The target is an SCP-2 sterol transfer family protein from Paraburkholderia caballeronis.

Target sequence: MHNDAMQTLEDALDVLRADAAASYHRVLLELEGLALDVQVGDERFDCRCMDARLRFDAVRRDMRKPQPDITVRTDRHTILALIDGRLTMMNAVLARQLAVQGDALTLARLSRAVVAFSEGALRSRGMRALLQRYRA

Starting minibinder: SEEEEKEAFSAFTVALLPALRMDSPKRAAEAIIEFAKKFSELNPNFSEKKTRKSIKKAIRFMLKHSKEFVLSEAQQEILKKILEELEKLD

The predicted pose of the binder on its target:
Amino acid sequence: MHNDAMQTLEDALDVLRADAAASYHRVLLELEGLALDVQVGDERFDCRCMDARLRFDAVRRDMRKPQPDITVRTDRHTILALIDGRLTMMNAVLARQLAVQGDALTLARLSRAVVAFSEGALRSRGMRALLQRYRA
Amino acid sequence: SEEEEKEAFSAFTVALLPALRMDSPKRAAEAIIEFAKKFSELNPNFSEKKTRKSIKKAIRFMLKHSKEFVLSEAQQEILKKILEELEKLD
């Protein structure tokens, strides 16, 4: 069983698209044009939203150029709790489970995307099944 | 440090967005005041007063850029109420 964070996020987005298309499109709308540098535990990957798709690419650890719009540092437990709606971004920041950097207007878009995702996920049987598989 | 202040500003901007979804400006203000207390308890480099100052800065920024933040009139009123309550504490 493979449990990497990038695959989990890709799977979650596929489930959201299938079960809650309106929420999925709202996530894409908020993230359109953004480049995110994401670290989940020891994993690091890029996420870009363009052409109505979120694309994920693994990042080489020894060198990376450039200027992402957002950097995110967190862990798998925190991502799953945010997706499940059991943890707010406010509480994640308080507990130092989530560190984000970027322009404030851009971070507002990320926050709205997370909310849209969580609202759609609450109505998704596929999402509950995915979370059960990854929570164990 | 300057890096810690930038991280705090970003974190506070993100923390404020859930408060805008609450159904009461008074409850939203109470939530942010409690957030500031807990943040300073967990982050020794940020006093409660310094944290409130940074949160007020984030609120003013969001109000100035309300169009870009896609803030409804109701959401702007929530931010104004939070700002008023924080100013009373200083």

All structures and binding outcomes below are computed predictions, and none has been measured.

## Round 1: L17F

Problem: What happens when L17F puts an aromatic ring on the binder's first helix?

Solution: The edit is predicted to be helpful relative to the starting design. L17 rests against target A108, while F17 keeps that contact and also reaches target S111. Binder V14 and P18 gain contacts with target V100 and M90, respectively. The broader side chain probably covers more of the target helix, where small residues leave room for a ring. This variant becomes the incumbent, the design on which further edits are made.

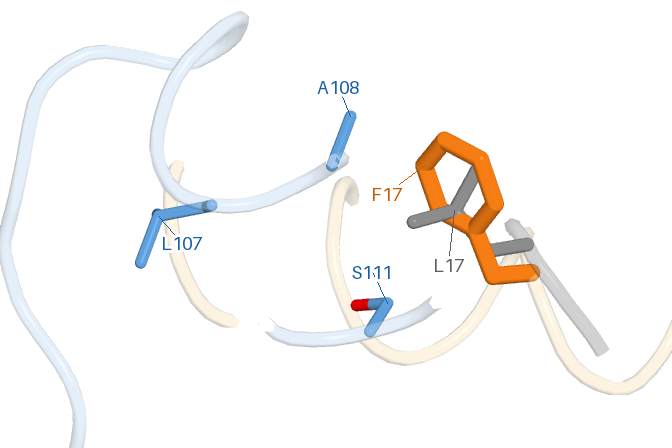
L17F beside target L107, A108 and S111, with the old side chain in gray, the new one in orange and target residues in blue. Only one of the repeated predictions is pictured each time, with dashes for its possible hydrogen bonds; the description keeps to bonds found in a majority of the models.

## Round 2: K38L and N43E

Problem: How does the binder fare with K38L in its second helix and N43E in the following loop?

Solution: The pair is predicted to be very harmful, and the incumbent stays. Beforehand, K38 lies against target L94 and N43 forms a hydrogen bond with target R96. Afterward, the binder cannot be reliably placed on the target. Leucine beside leucine and glutamate beside arginine both sound reasonable, but there are no new contacts to inspect, and neither edit can be singled out.

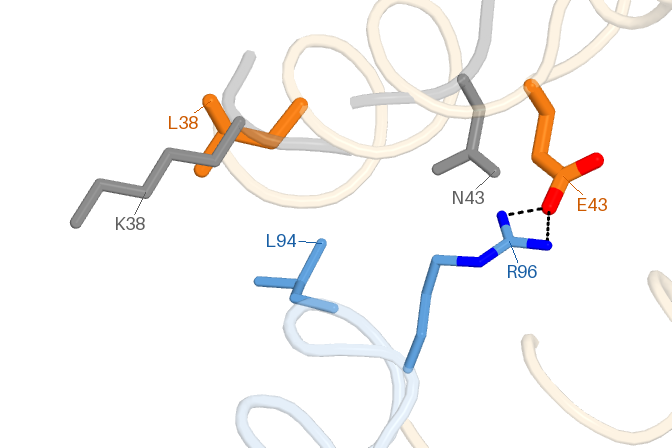
K38L and N43E with target L94 and R96.

## Round 3: R21E and V70R

Problem: R21E reverses a charge on the binder's first helix, and V70R adds one in a loop. What follows?

Solution: Together they are predicted to be very helpful, and both enter the incumbent. V70 only leans on target R112, whereas R70 forms a salt bridge with target E30 and a backbone hydrogen bond with R112, despite bringing two positive charges close. E21 keeps the contact R21 has with target V115, but trades a salt bridge to target E119 for a pairing of like charges. The new polar contacts at position 70 may outweigh these repulsions, though this round cannot divide the credit.

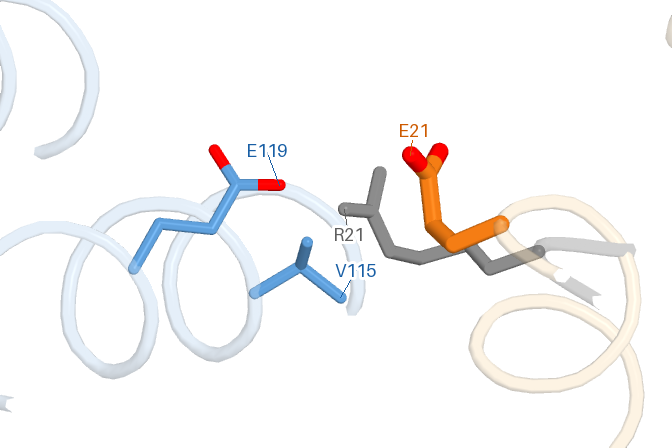
R21E near target V115 and E119.

## Round 4: F35N and L42P

Problem: What is the effect of making both F35N and L42P in the binder's second helix?

Solution: The predicted effect is very harmful, so neither edit is kept. In the incumbent, F35 covers target M90, V93 and L94, and L42 also meets L94. The variant has no dependable bound arrangement. Asparagine is a poor match for a nonpolar patch, and proline tends to disrupt helices, so either edit or both could be responsible.

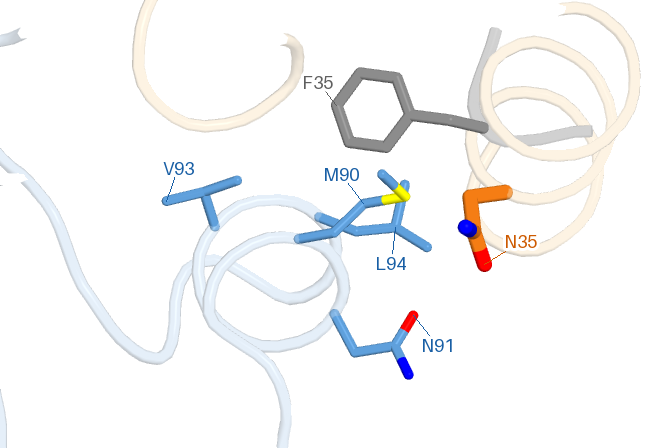
F35N, with the variant overlaid on the earlier design's pose, beside target M90, N91, V93 and L94.

## Round 5: E21N and R27Q

Problem: E21N in the binder's first helix and R27Q in its second replace charges with neutral amides. How does this compare with the incumbent?

Solution: It is predicted to be strongly harmful and is set aside. E21 sits against target V115, which N21 only grazes, and binder R70 loses its backbone hydrogen bond to target R112. Neither R27 nor Q27 touches the target consistently. That points toward position 21, although R27Q could act through the binder's own fold.

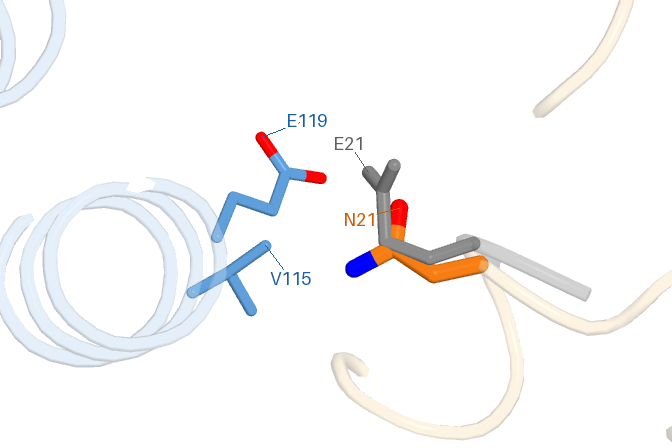
E21N alongside target V115 and E119.

## Round 6: E21D

Problem: What if E21D keeps the binder's negative charge but shortens the side chain by a carbon?

Solution: This single edit is predicted to be very harmful, and E21 stays. D21 hardly reaches target V115. Elsewhere, binder F17 loses contact with target R112, and binder F35 with target V93. Negative charge alone appears insufficient, and glutamate's extra length may help seat the helix against the target.

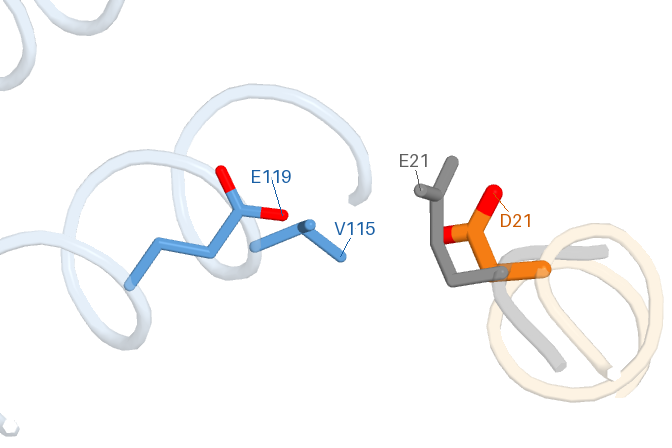
E21D with target V115 and E119.

## Round 7: A19I

Problem: How does the binder respond when A19I adds nonpolar bulk to its first helix?

Solution: A19I is predicted to be harmful and is dropped. A19 just brushes target M90, while I19 packs against it, and binder E21 is no longer close to the like charge of target E119. Both changes look favorable, so the contacts do not explain the result.

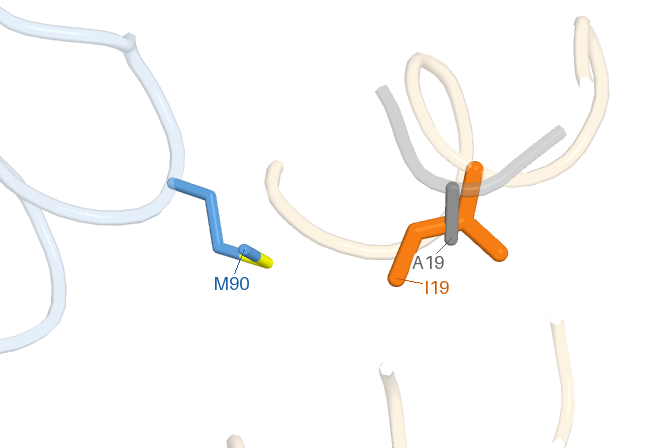
A19I next to target M90.

## Round 8: E21K

Problem: What comes of E21K, which returns a positive charge to this binder position?

Solution: The change is predicted to be strongly harmful, leaving the incumbent as it is. K21 preserves the contact with target V115 and replaces the like-charge pairing with a salt bridge to target E119. Neither reach nor simple charge matching accounts for this outcome. With binder R70 present, the predictions prefer glutamate to lysine for a reason the contacts do not reveal.

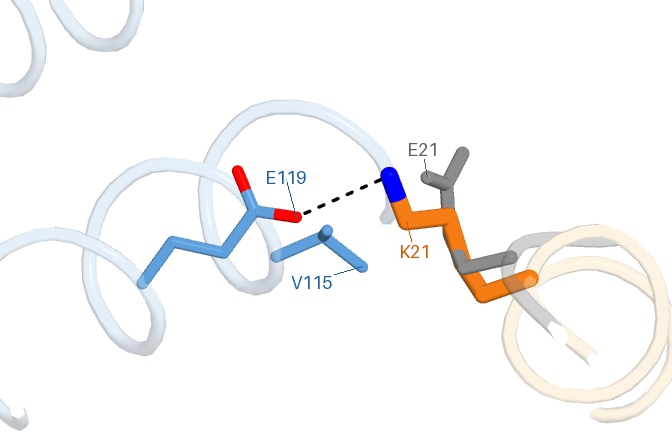
E21K beside target V115 and E119.

## Round 9: E21L and F69Y

Problem: What happens with E21L in the binder's first helix and F69Y in its third?

Solution: The combination is predicted to be very harmful and is discarded. In the incumbent, E21 meets target V115, while F69 lies across target A104, L105 and A108 and makes a backbone hydrogen bond to target R112. No trustworthy complex emerges for the variant. Tyrosine's hydroxyl may be costly to bury on that nonpolar surface, but other replacements of E21 also fare badly, so F69Y need not be the cause.

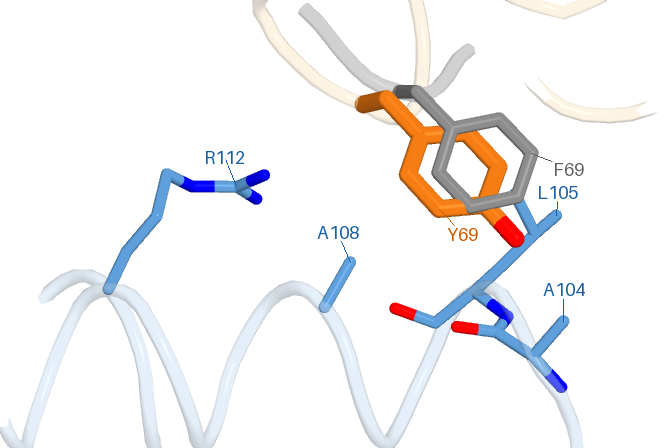
F69Y with target A104, L105, A108 and R112.

## Round 10: A15V and L42K

Problem: How do A15V in the binder's first helix and L42K in its second perform together?

Solution: They are predicted to be harmful, and neither is carried forward. A15 touches target M90, and V15 extends to target V93 as well. K42 still lies against target L94, as L42 does, presumably through the nonpolar stem of lysine. Crowding at position 15 or a charge beside the nonpolar patch could explain the setback, and this round cannot separate them.

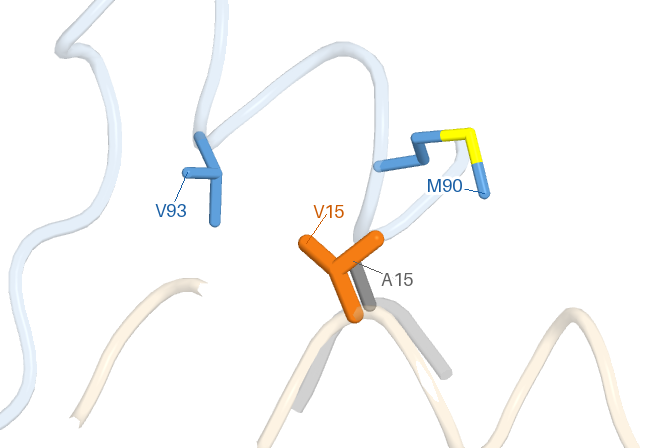
A15V near target M90 and V93.

## Round 11: P18N

Problem: What does replacing a proline in the binder's first helix, through P18N, do?

Solution: The edit is predicted to be helpful and joins the incumbent. P18 only skims target M89 and M90, whereas N18 packs against M90 and forms a hydrogen bond with its backbone. Binder T13 also gains target L107. Some contacts go: binder F17 and F61 leave target R112 and A104, respectively, and binder R70 loses its backbone hydrogen bond to R112. The new hydrogen bond, perhaps with a more regular helix once proline is gone, seems to outweigh those losses.

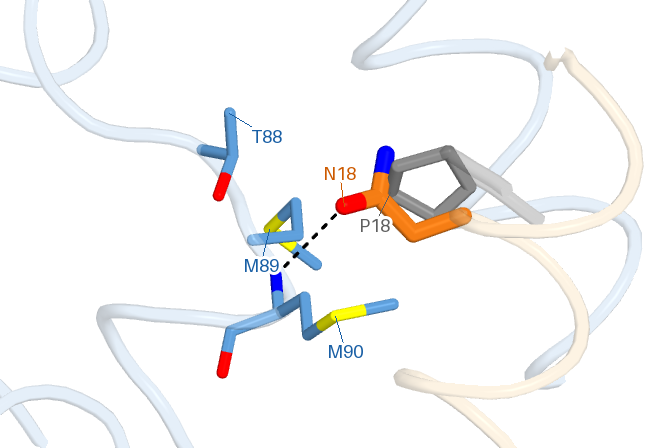
P18N alongside target T88, M89 and M90.

## Round 12: F9I and I55F

Problem: F9I removes a ring from the binder's first helix, and I55F adds one to its third. What is the result?

Solution: The exchange is predicted to be helpful, and the incumbent takes both edits. Neither position has a lasting contact with the target before or after, so the interface offers no direct explanation. The pair might improve packing within the binder, but neither edit is tested alone.

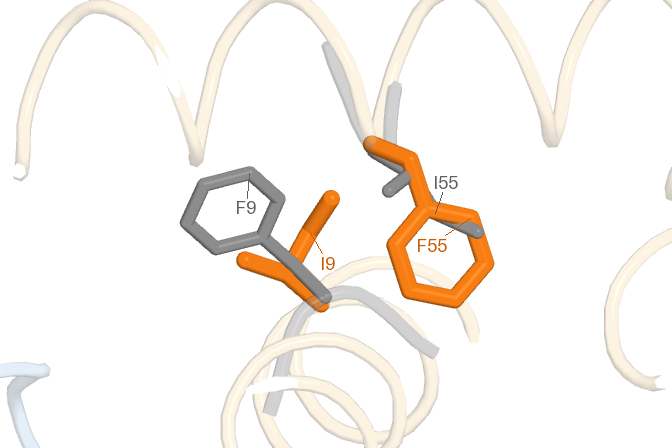
F9I and I55F, with no target residue near enough to be drawn.

## Round 13: A15V

Problem: How does A15V fare as the only edit to the current binder?

Solution: Alone, it is predicted to be harmful, so A15 remains. V15 again adds target V93 to the M90 contact that alanine makes. However, binder A11 and V14 both lose V93, and V14 picks up target V100 and L107. The branched side chain seems to displace its neighbors, and valine also suits helices less well than alanine. This suggests that A15V contributes to the setback in round 10.

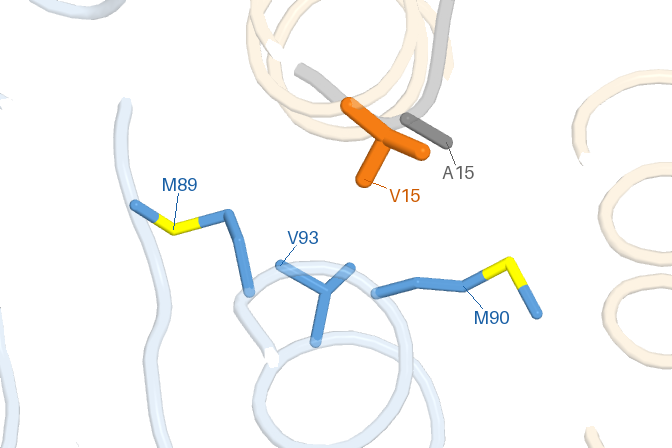
A15V with target M89, M90 and V93.

## Round 14: T13L

Problem: What changes when T13L puts a larger, nonpolar side chain on the binder's first helix?

Solution: The edit is predicted to be harmless, with no clear gain, and the incumbent keeps T13. Both residues lie against target A104 and L107, and in the variant binder F17 also reaches L107. The site appears to accept either shape without needing threonine's hydroxyl.

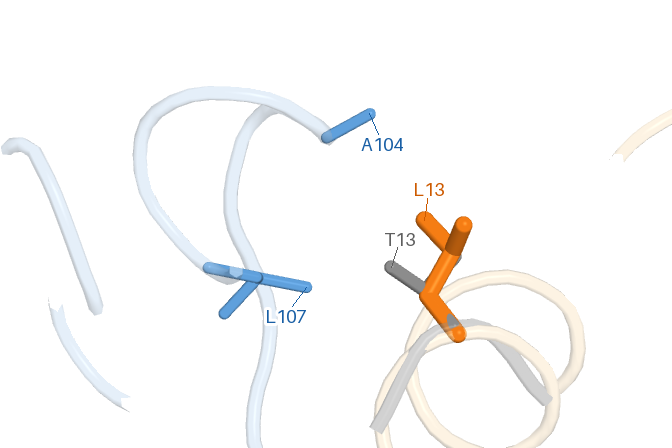
T13L beside target A104 and L107.

## Round 15: R70N

Problem: What follows when R70N places a shorter, neutral residue in the binder's loop?

Solution: R70N is predicted to be very harmful and is not adopted. R70 forms a salt bridge with target E30 and lies along target R112, while N70 holds no consistent contact. The losses spread, as binder F17, L42 and F69 lose target S111, L94 and A108, respectively. Arginine's length and charge probably anchor this loop, which supports a role for V70R in round 3.

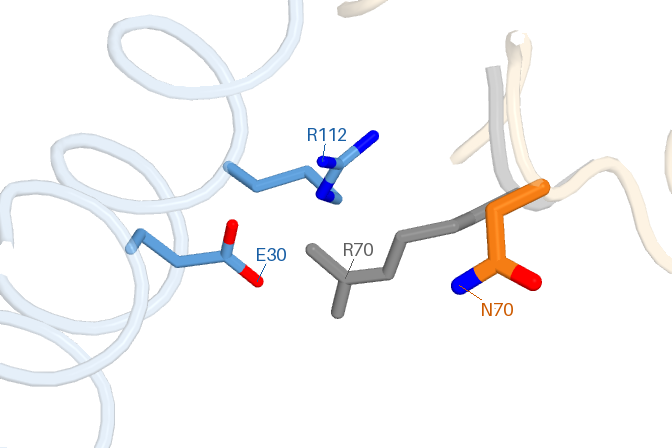
R70N near target E30 and R112.

## Round 16: A36V and K56R

Problem: How does the binder fare with A36V in its second helix and K56R in its third?

Solution: The pair is predicted to be harmless but brings no clear benefit, so the incumbent stands. Neither position steadily engages the target in either form, which fits a neutral outcome for two conservative edits.

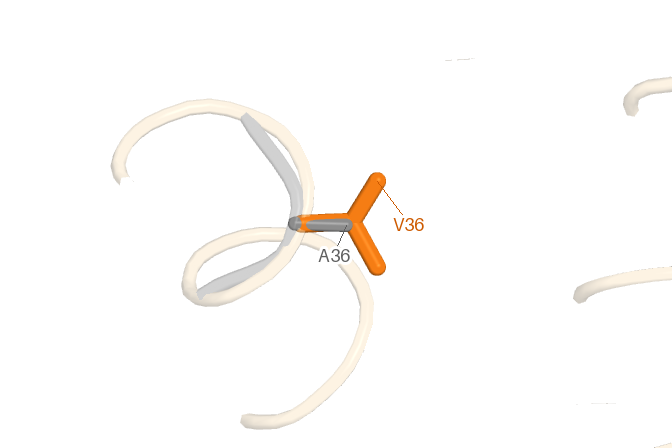
A36V, with no target residue within drawing range.

## The resulting design

The best design is the incumbent from round 12. It carries L17F, R21E, V70R, P18N, F9I and I55F, is predicted to be a large improvement on the start, and has a confidently modelled interface.

Final sequence: SEEEEKEAISAFTVALFNALEMDSPKRAAEAIIEFAKKFSELNPNFSEKKTRKSFKKAIRFMLKHSKEFRLSEAQQEILKKILEELEKLD

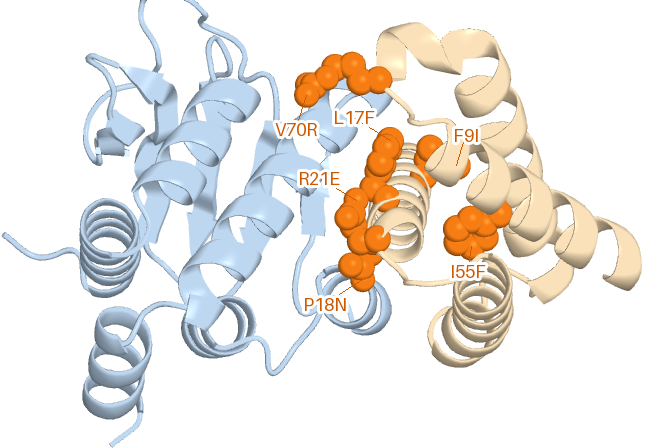
The whole final complex, with the target in pale blue, the binder in pale orange and side chains that differ from the start as orange spheres.

## What this target wants

The predictions favor nonpolar cover for two helical patches. On target M90, V93 and L94, the binder places F35, F39, L42 and V14, with a small alanine at position 15 and an asparagine at 18 that bonds to the target backbone. Across target A104, L105, A108 and S111, it places the rings of F17 and F69, while binder position 13 accepts threonine or leucine.

Among polar residues, the predictions favor a long, positive side chain at binder position 70, reaching target E30, and glutamate at binder position 21, against target V115. Binder N43 keeps its hydrogen bond to target R96.

The predictions argue against replacing binder E21, even to gain a salt bridge, against asparagine at 70, and against branched bulk at 15 or 19. Edits to the second helix's contact residues and to F69 also look risky, though that evidence comes only from paired edits.